Target, a bacterial histidine phosphatase family protein: MADDQPPSAPVVIYLTRHAEKNSGPDPALSERGLLRARNIATMLRRAGIAHIYATPFRRAHQTAEALALRMSLTVESYDPGAQAAFARHLLALGGNALVVGHTDTLPELISLLGGTPGMPFLETDFDRVYQLVVAADGLVTTTLLASLP

Starting antibody Fv: VH: EVQLQESGPSLVKPSQTLSLTCSVTGDSVTLGYWSWIRKFPGNKLEYMGYINFLGKTSYHPSLKSRISITRDTSKNQHYLQLSSVTTEDTATYYCANEVFRYWGEGTLVTVSA VL: DIVLTQSPATLSVTPGDSVSLSCRASQSVEISFHWYQQKSHESPRLLIKYIGMSASGIPSRFSGSGSGTDFTLSINSVETEDFGMYFCQQRDPGNVTFGGGTKLEIK

This is the structural model for those sequences.
Amino acid sequence: MADDQPPSAPVVIYLTRHAEKNSGPDPALSERGLLRARNIATMLRRAGIAHIYATPFRRAHQTAEALALRMSLTVESYDPGAQAAFARHLLALGGNALVVGHTDTLPELISLLGGTPGMPFLETDFDRVYQLVVAADGLVTTTLLASLP
Amino acid sequence: EVQLQESGPSLVKPSQTLSLTCSVTGDSVTLGYWSWIRKFPGNKLEYMGYINFLGKTSYHPSLKSRISITRDTSKNQHYLQLSSVTTEDTATYYCANEVFRYWGEGTLVTVSA
Amino acid sequence: DIVLTQSPATLSVTPGDSVSLSCRASQSVEISFHWYQQKSHESPRLLIKYIGMSASGIPSRFSGSGSGTDFTLSINSVETEDFGMYFCQQRDPGNVTFGGGTKLEIK
């Protein structure tokens, strides 16, 4: 029987913690954080990002805003308390994504996607960018990249 | 519509193993995280541990030598075993999902000679 | 372990009063900080998730705030159904702890 379906392309999901922030409740990014967000946009500009997600916190949205503007995309909020459903959504979506989360939520989300979160985050870890390549057969390859300051 | 219900003995003798069952409806134990929490007299809550969607467990360090959390996916149940109990293990035991949105009704377990 | 210290241990109020319950963490907590209510003879109920997000079906008089090590649950105009225990909780991957609780009681 001939297979006339095109092969499915892998889905690549990029996950990062929000960048450096000011102090206080629900803070905006600091000047340092805004620079990192722009560098993330530069880093991912050719990664084919079609979807951008952030938790409903100012710092998470702002981390994704430079890439969103560059790609003419919106930053969509996701519920960090419903990560199993969100992981299924990401895997079914079709197309590459940037996801911005937090030190205490990202390890679970990475695991739910089939990736490997590695070492726990330190409070000062702002540069981790996880690249999860999800093959059509469900095999997930995790690469840990670093964003520039 | 997720519902959780604890079952098991209400009285256990010291040095025995406490065994409890959590029956889950409205969701699958193969998805997410499934946890045990206990409430001591005096209203102190203690997180005991979980079993997750991969079948991996994580336990509170103070209980690690005595605790086992398992599941039976065909029955949609997960289980708590706590060995070598003492009167200090007397508590109301709850099962819950993460982020503890759904809790069972709780079952009081008394450890007494 | 991250220790959560709730204050006060007991808070006596008249219905209609507005109150704030404090929870202080021994180390900084990012967003996985939650509040639960437990009334007599009931299971705990999630009130506020992720610092300030209301759980489903929770009245708007409950609100949460805070960051770092200092967190607050506010109840605007306490109703008679609100009396009971309130617990804060933090979730670090692999380590979940609860505060010792605040009892909200009628004066």
């Amino acid at each position: 029987m001939a297979d006339d379906q095109p092969p499915s392309a892998p889905v690549v999901i990029y996950l990062t913690r929000h960048a450096e922030k000011n102090s206080g409740p629900d803070p905006a990014l600091s000047e340092r954080g805004l620079l990192r967000a722009r560098n993330i946009a530069t880093m991912l500009r050719r990664a084919g990002i079609a979807h951008i997600y952030a938790t409903p916190f100012r710092r998470a949205h702002q981390t994704a805003e430079a890439l969103a503007l560059r790609m003419s995309l919106t930053v969509e909020s996701y519920d960090p308390g419903a990560q199993a459903a969100f992981a299924r959504h990401l895997l079914a979506l079709g197309g590459n994504a940037l996801v911005v989360g937090h030190t205490d939520t990202l390890p679970e989300l990475i695991s739910l996607l089939g990736g490997t979160p590695g070492m726990p985050f330190l409070e000062t870890d702002f540069d981790r960018v996880y690249q999860l390549v999800v093959a059509a057969d469900g095999l997930v390859t995790t690469t840990l990249l670093a964003s520039l300051p | 519509e997720v519902q959780l219900q604890e079952s098991g003995p209400s009285l256990v003798k010291p040095s025995q193993t406490l065994s409890l069952t959590c029956s889950v409806t409205g969701d699958s134990v193969t998805l997410g995280y499934w946890s045990w929490i206990r409430k001591f007299p005096g209203n102190k809550l203690e997180y005991m541990g979980y079993i997750n969607f991969l079948g991996k467990t994580s336990y509170h360090p103070s209980l690690k030598s005595r605790i086992s959390i398992t599941r039976d996916t065909s029955k949609n149940q997960h289980y708590l075993q706590l060995s070598s109990v003492t009167t200090e293990d007397t508590a109301t035991y709850y099962c819950a999902n993460e982020v503890f949105r759904y809790w069972g009704e709780g079952t009081l377990v008394t450890v007494s000679a | 372990d991250i220790v959560l210290t709730q204050s006060p241990a007991t808070l006596s109020v008249t219905p209609g009063d507005s109150v704030s319950l404090s929870c202080r963490a021994s180390q900084s907590v990012e967003i996985s900080f939650h509040w639960y209510q437990q009334k007599s003879h009931e299971s705990p109920r999630l009130l506020i998730k992720y610092i300030g997000m209301s759980a489903s079906g929770i009245p708007s008089r409950f609100s949460g705030s805070g960051s770092g090590t200092d967190f607050t649950l506010s109840i605007n105009s306490v109703e008679t159904e609100d009396f009971g225990m309130y617990f804060c909780q933090q979730r670090d991957p692999g380590n979940v702890t609860f505060g010792g609780g605040t009892k909200l009681e009628i004066k």

The site combines a polar cluster (Arg17, His18, His102, Thr103), acidic residues (Asp79, Asp104, Glu108) and nonpolar patches around Phe57, Pro80 and Leu112. Antibody residues carry H: or L: for the heavy or light chain, target residues have no prefix, and each chain is numbered sequentially. All structures and effects on binding are a prediction model's presumably sensible estimates, not measurements.

## Variant 1

The changes are H:N52D, L:E30D, L:S32K and L:R91T. H:Asn52 has no stable contact, L:Glu30 and L:Arg91 form salt bridges with Arg17 and Glu108 respectively, and L:Ser32 hydrogen-bonds to Asp104. Computed binding goes down sharply. No reliable pose emerges, perhaps because several polar contacts are disturbed together.

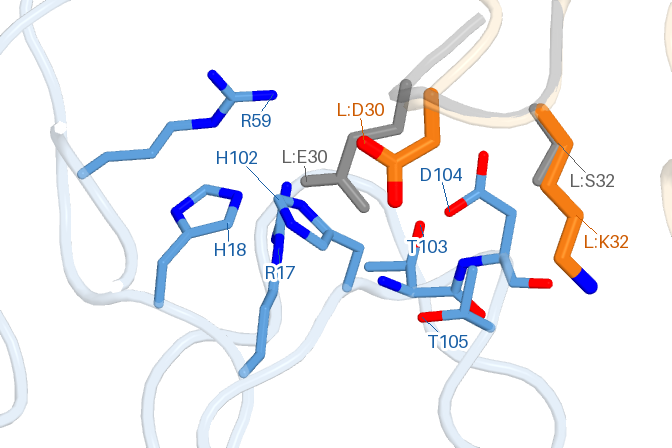
L:E30D and L:S32K overlaid on the parent pose near Arg17 and Asp104, with old side chains gray, new ones orange and target residues blue. These views use one predicted model apiece and draw its polar contacts as dashes; the text goes by what most predictions agree on, which may be fewer bonds.

## Variant 2

H:Y33E, L:S28G, L:Y50E and L:P93T replace residues that respectively lie against Glu108, graze Glu123, cover Pro80 and Gly81, and rest on Asp104. The predicted effect is strongly negative. The pose is uncertain, but added carboxylates plausibly suit this acidic surface poorly.

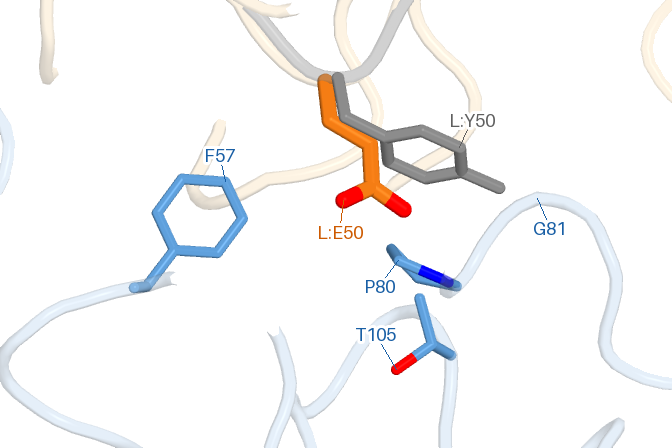
L:Y50E overlaid on the parent pose near Phe57, Pro80 and Gly81.

## Variant 3

This variant combines H:L31M and L:S28L, at residues brushing Arg88 and Glu123, with L:S32Q and L:Y50N, at residues hydrogen-bonded to Asp104 and the Pro80 backbone. It is predicted to weaken binding greatly. No dependable pose results, possibly because those hydrogen bonds need the original side-chain lengths.

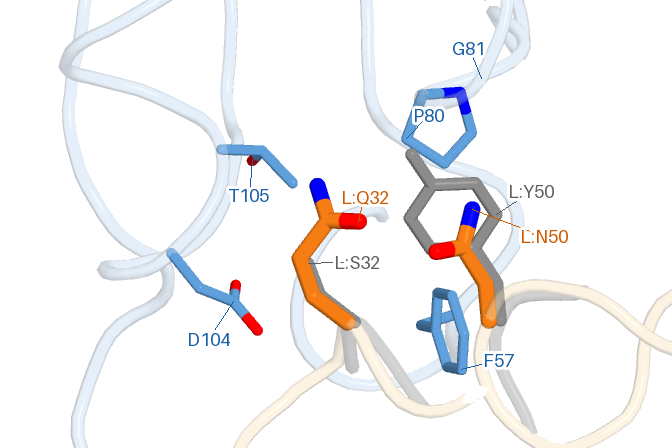
L:S32Q and L:Y50N overlaid on the parent pose near Asp104 and Pro80.

## Variant 4

L:Y50L replaces the ring on Pro80 and Gly81, and L:R91Y replaces the salt-bridge partner of Glu108. Computed binding goes down. Leucine keeps only the Pro80 packing, and tyrosine merely skims Glu108. These losses apparently outweigh new hydrogen bonds from H:Glu98 to the Gln83 and Ala84 backbone.

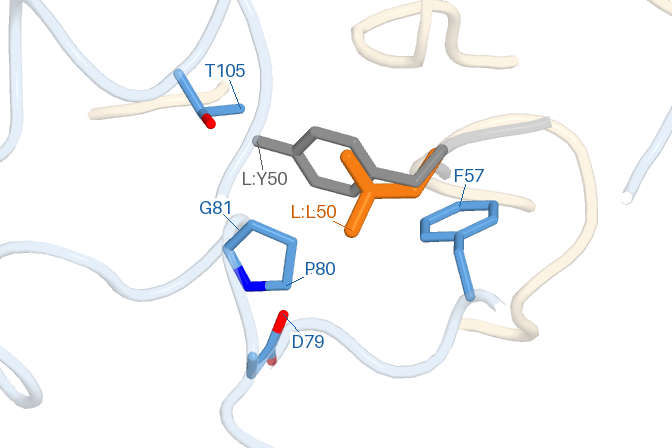
L:Y50L beside Phe57, Pro80 and Gly81.

## Variant 5

Next come H:V99I, H:F100S, L:S54R and L:N95S. H:Val99 grazes Gly81, while the others make no lasting contact. Predicted binding is essentially unchanged, and the starting design remains the parent sequence. The new residues engage the target no more than the old, which probably explains the tie.

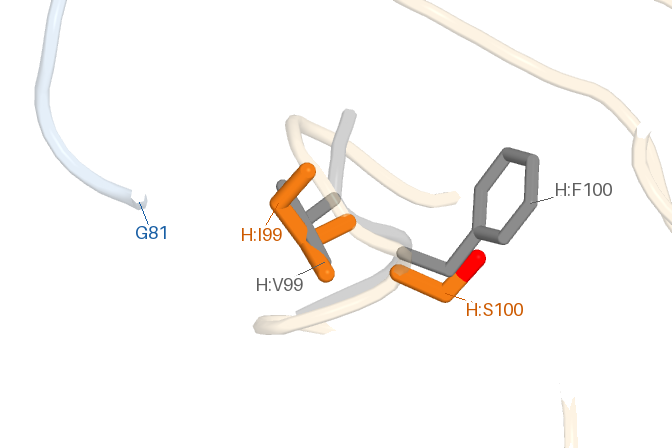
H:V99I and H:F100S with Gly81.

## Variant 6

H:F53Y alters a ring lying on Ser111 and Leu112, while L:E30D shortens the side chain reaching Arg17, His18, His102 and Thr103. The predicted effect is strongly negative. Tyrosine preserves the packing, but aspartate loses Arg17, His18 and His102 and pairs with Arg59. Glutamate's extra methylene is probably needed to reach into the cluster.

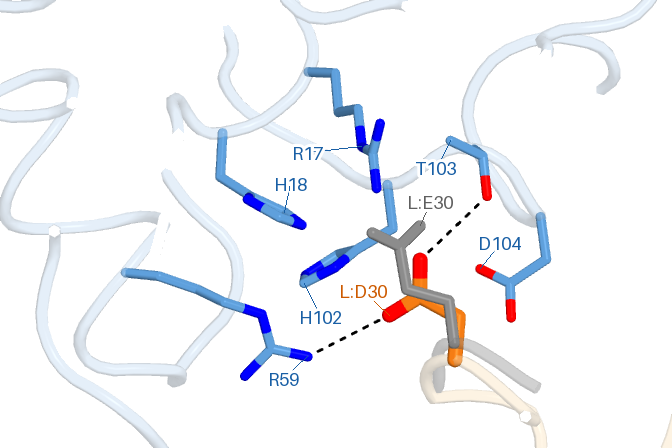
L:E30D among Arg17, His18, Arg59 and Thr103.

## Variant 7

H:Y33K and L:R91T change two neighbors of Glu108: the tyrosine against it and the arginine paired with it. Computed binding goes up, and this becomes the parent sequence.

H:Lys33 takes over the salt bridge, while L:Thr91 makes no stable contact. Position H:33 may be the better place for the positive charge, though neither change is tested alone. Meanwhile, H:Phe53 loses Ser111, and L:Asp92 now sits near the similarly charged Asp104.

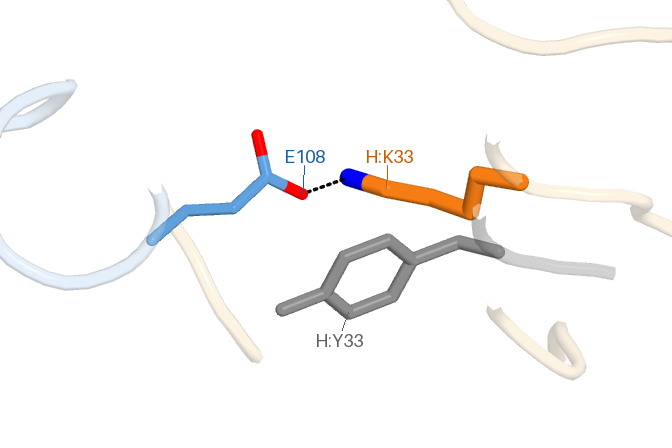
H:Y33K beside Glu108.

## Variant 8

H:L54F enlarges a residue with no persistent contact, and L:D92S removes the carboxylate near Asp104. The pair is predicted to strengthen binding, and both are carried forward. H:Phe54 settles on Ser111 and Leu112, while L:Ser92 stays clear of the target. Added packing and reduced repulsion may both help, despite a lost hydrogen bond between L:Ser28 and Glu123.

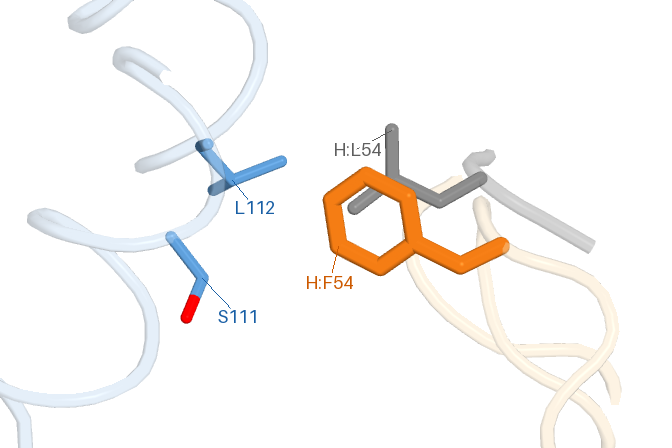
H:L54F beside Ser111 and Leu112.

## Variant 9

The changes are H:T30I, H:F53L, H:V99I and L:Y50R. H:Thr30 has no regular partner, H:Phe53 contacts Ala84 and Leu112, H:Val99 meets Gly81, and L:Tyr50 holds Pro80 and Gly81. Computed binding drops steeply. The antibody cannot be placed reliably, perhaps because two packing rings disappear together.

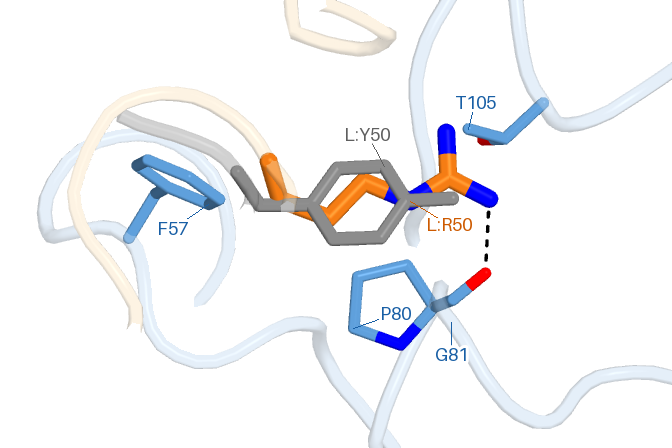
L:Y50R near Phe57, Pro80 and Gly81.

## Variant 10

H:T30V changes a noncontacting residue, H:F53Y and H:F54L alter the rings on Leu112, and L:S32K replaces the serine bonded to Asp104. The predicted effect is very negative, with no trustworthy pose. Although lysine complements Asp104 in charge, it may be too long here, and losing H:Phe54 may add to the cost.

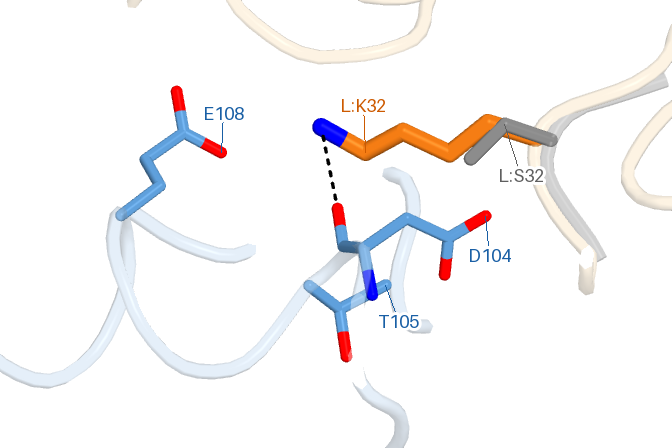
L:S32K near Asp104, Thr105 and Glu108.

## Variant 11

H:E98G removes a negative charge near Glu108, and L:T91R restores arginine where threonine has no partner. Computed binding falls a long way. Neither new residue makes a stable contact, H:Phe53 loses Ala84, and L:Ser67 loses its hydrogen bond to Gly24. Arginine may be redundant alongside H:Lys33, and glycine may loosen CDR-H3.

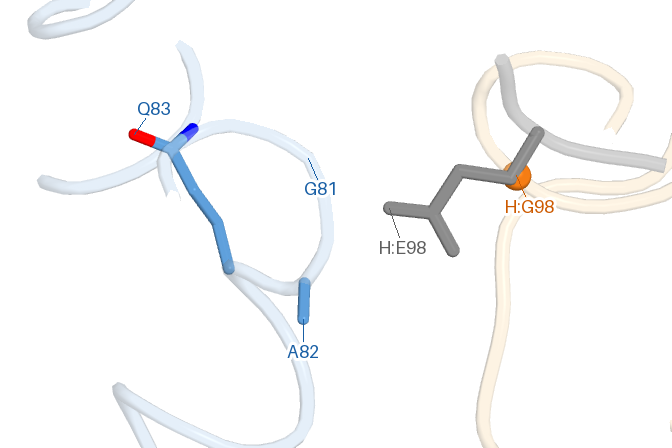
H:E98G with Gly81, Ala82 and Gln83.

## Variant 12

H:T30I, at a position without contacts, joins L:E30H at the Arg17 salt bridge and L:S32R and L:P93G at residues touching Asp104. Together they are predicted to weaken binding severely. No credible pose is found, plausibly because the holds on both Arg17 and Asp104 are disrupted.

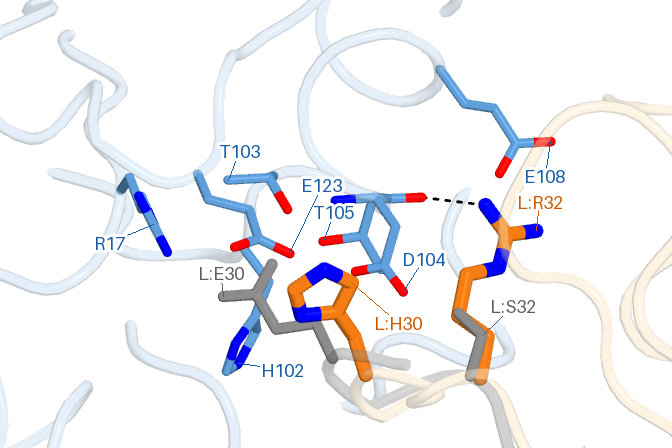
L:E30H and L:S32R near Arg17, His102 and Asp104.

## Variant 13

H:F53L, L:E30D, L:S32G and L:Y50D shrink residues contacting Leu112, Arg17, Asp104 and Pro80, respectively. The predicted effect is strongly negative. The antibody adopts a different pose, with L:Asp30 against Gly118 and Met119, L:Gly32 unengaged, and only glancing contacts from H:Leu53 and L:Asp50. Probably too few anchors remain to hold the original orientation.

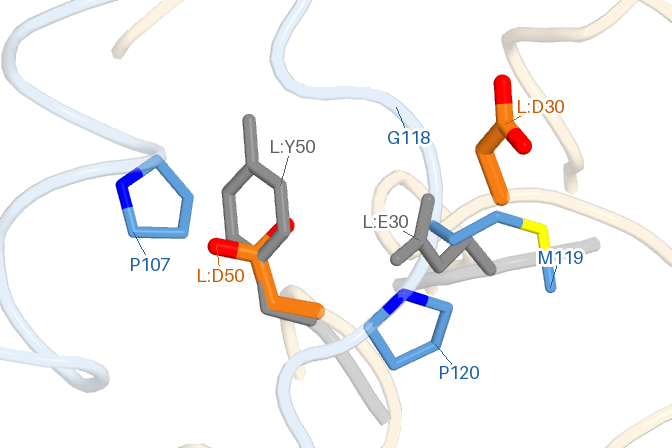
L:E30D and L:Y50D near Pro107, Gly118 and Met119, with the parent overlaid on the variant's pose.

## Variant 14

H:F53Y adds a hydroxyl to the ring on Ala84 and Leu112, while H:F100G, L:V29I and L:G52F change residues without stable contacts. Computed binding goes up, and all four enter the parent sequence.

H:Tyr53 extends its packing to Glu108, and L:Phe52 reaches Phe57, although H:Val99 leaves Gly81. The other two changed positions remain unengaged, so the added aromatic packing is the likeliest explanation. This also suggests that L:E30D was the liability in variant 6.

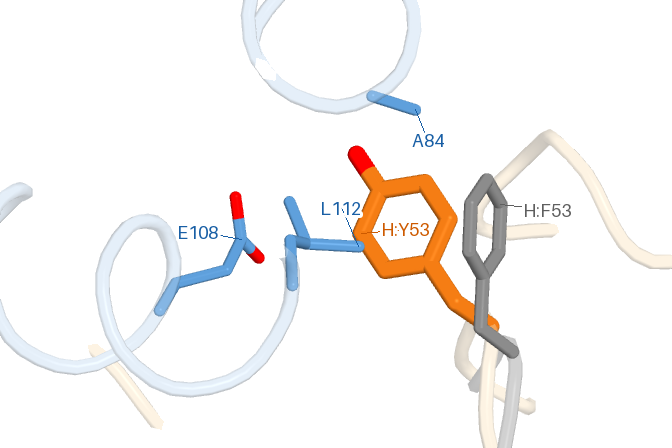
H:F53Y beside Ala84, Glu108 and Leu112.

## Variant 15

L:E30K reverses the charge facing Arg17, and L:S32R enlarges a partner of Asp104. L:I31S trims the side chain nestled among Phe57, Pro80, His102 and Thr105, while L:F52S removes a ring from Phe57. Computed binding plunges. The pose is unresolved, but charge repulsion and lost nonpolar packing could both contribute.

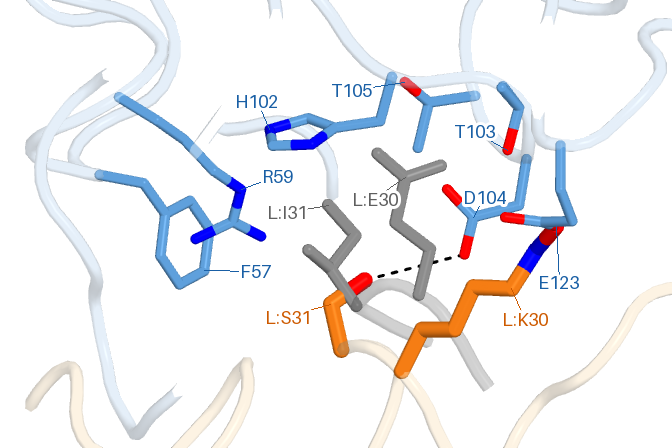
L:E30K and L:I31S near Phe57, Arg59, His102 and Asp104.

## Variant 16

H:Y53K replaces the ring on Ala84, Glu108 and Leu112, and L:Y50L the ring on Phe57, Pro80 and Gly81. This is predicted to weaken binding greatly. Lysine retains only Leu112 and forms no salt bridge with Glu108. Leucine keeps only Pro80, without the backbone hydrogen bond. Gains elsewhere, including a salt bridge from L:Glu30 to Arg59, apparently cannot replace the broad aromatic contacts.

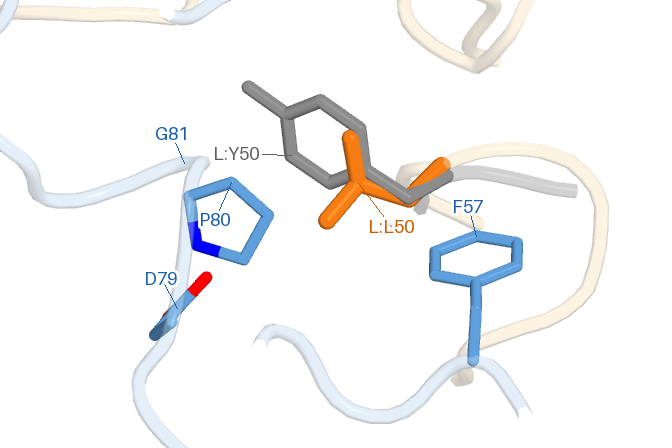
L:Y50L beside Phe57, Asp79, Pro80 and Gly81.

## The resulting design

Variant 14 is the best overall, with predicted binding far above that of the start. It carries H:Y33K, H:F53Y, H:L54F, H:F100G, L:V29I, L:G52F, L:R91T and L:D92S.

Final sequence: VH: EVQLQESGPSLVKPSQTLSLTCSVTGDSVTLGKWSWIRKFPGNKLEYMGYINYFGKTSYHPSLKSRISITRDTSKNQHYLQLSSVTTEDTATYYCANEVGRYWGEGTLVTVSA VL: DIVLTQSPATLSVTPGDSVSLSCRASQSIEISFHWYQQKSHESPRLLIKYIFMSASGIPSRFSGSGSGTDFTLSINSVETEDFGMYFCQQTSPGNVTFGGGTKLEIK

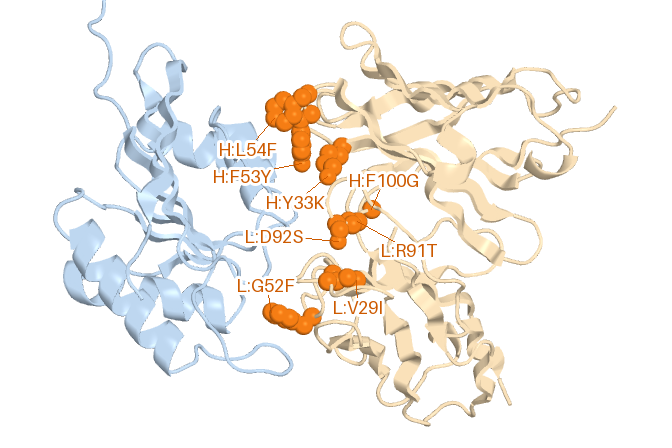
The final complex, with the target pale blue, the antibody pale orange and side chains that differ from the start as orange spheres.

## What this target wants

The predictions favor keeping the CDR-L1 anchor: glutamate at L:30 to reach Arg17 and His18, nonpolar isoleucine at L:31, and a small hydrogen-bonding serine at L:32 beside Asp104. Around it, they favor aromatic side chains, with L:Tyr50 on Pro80, L:Phe52 on Phe57, and H:Tyr53 and H:Phe54 on Leu112. Lysines at H:33 and L:49 complement Glu108 and Asp79, while a neutral L:92 avoids repelling Asp104.

They disfavor shortening L:Glu30 or removing its negative charge, enlarging L:Ser32, and replacing L:Tyr50 or the ring at H:53 with a nonaromatic residue. Because every variant combines changes, these preferences for individual positions remain inferences.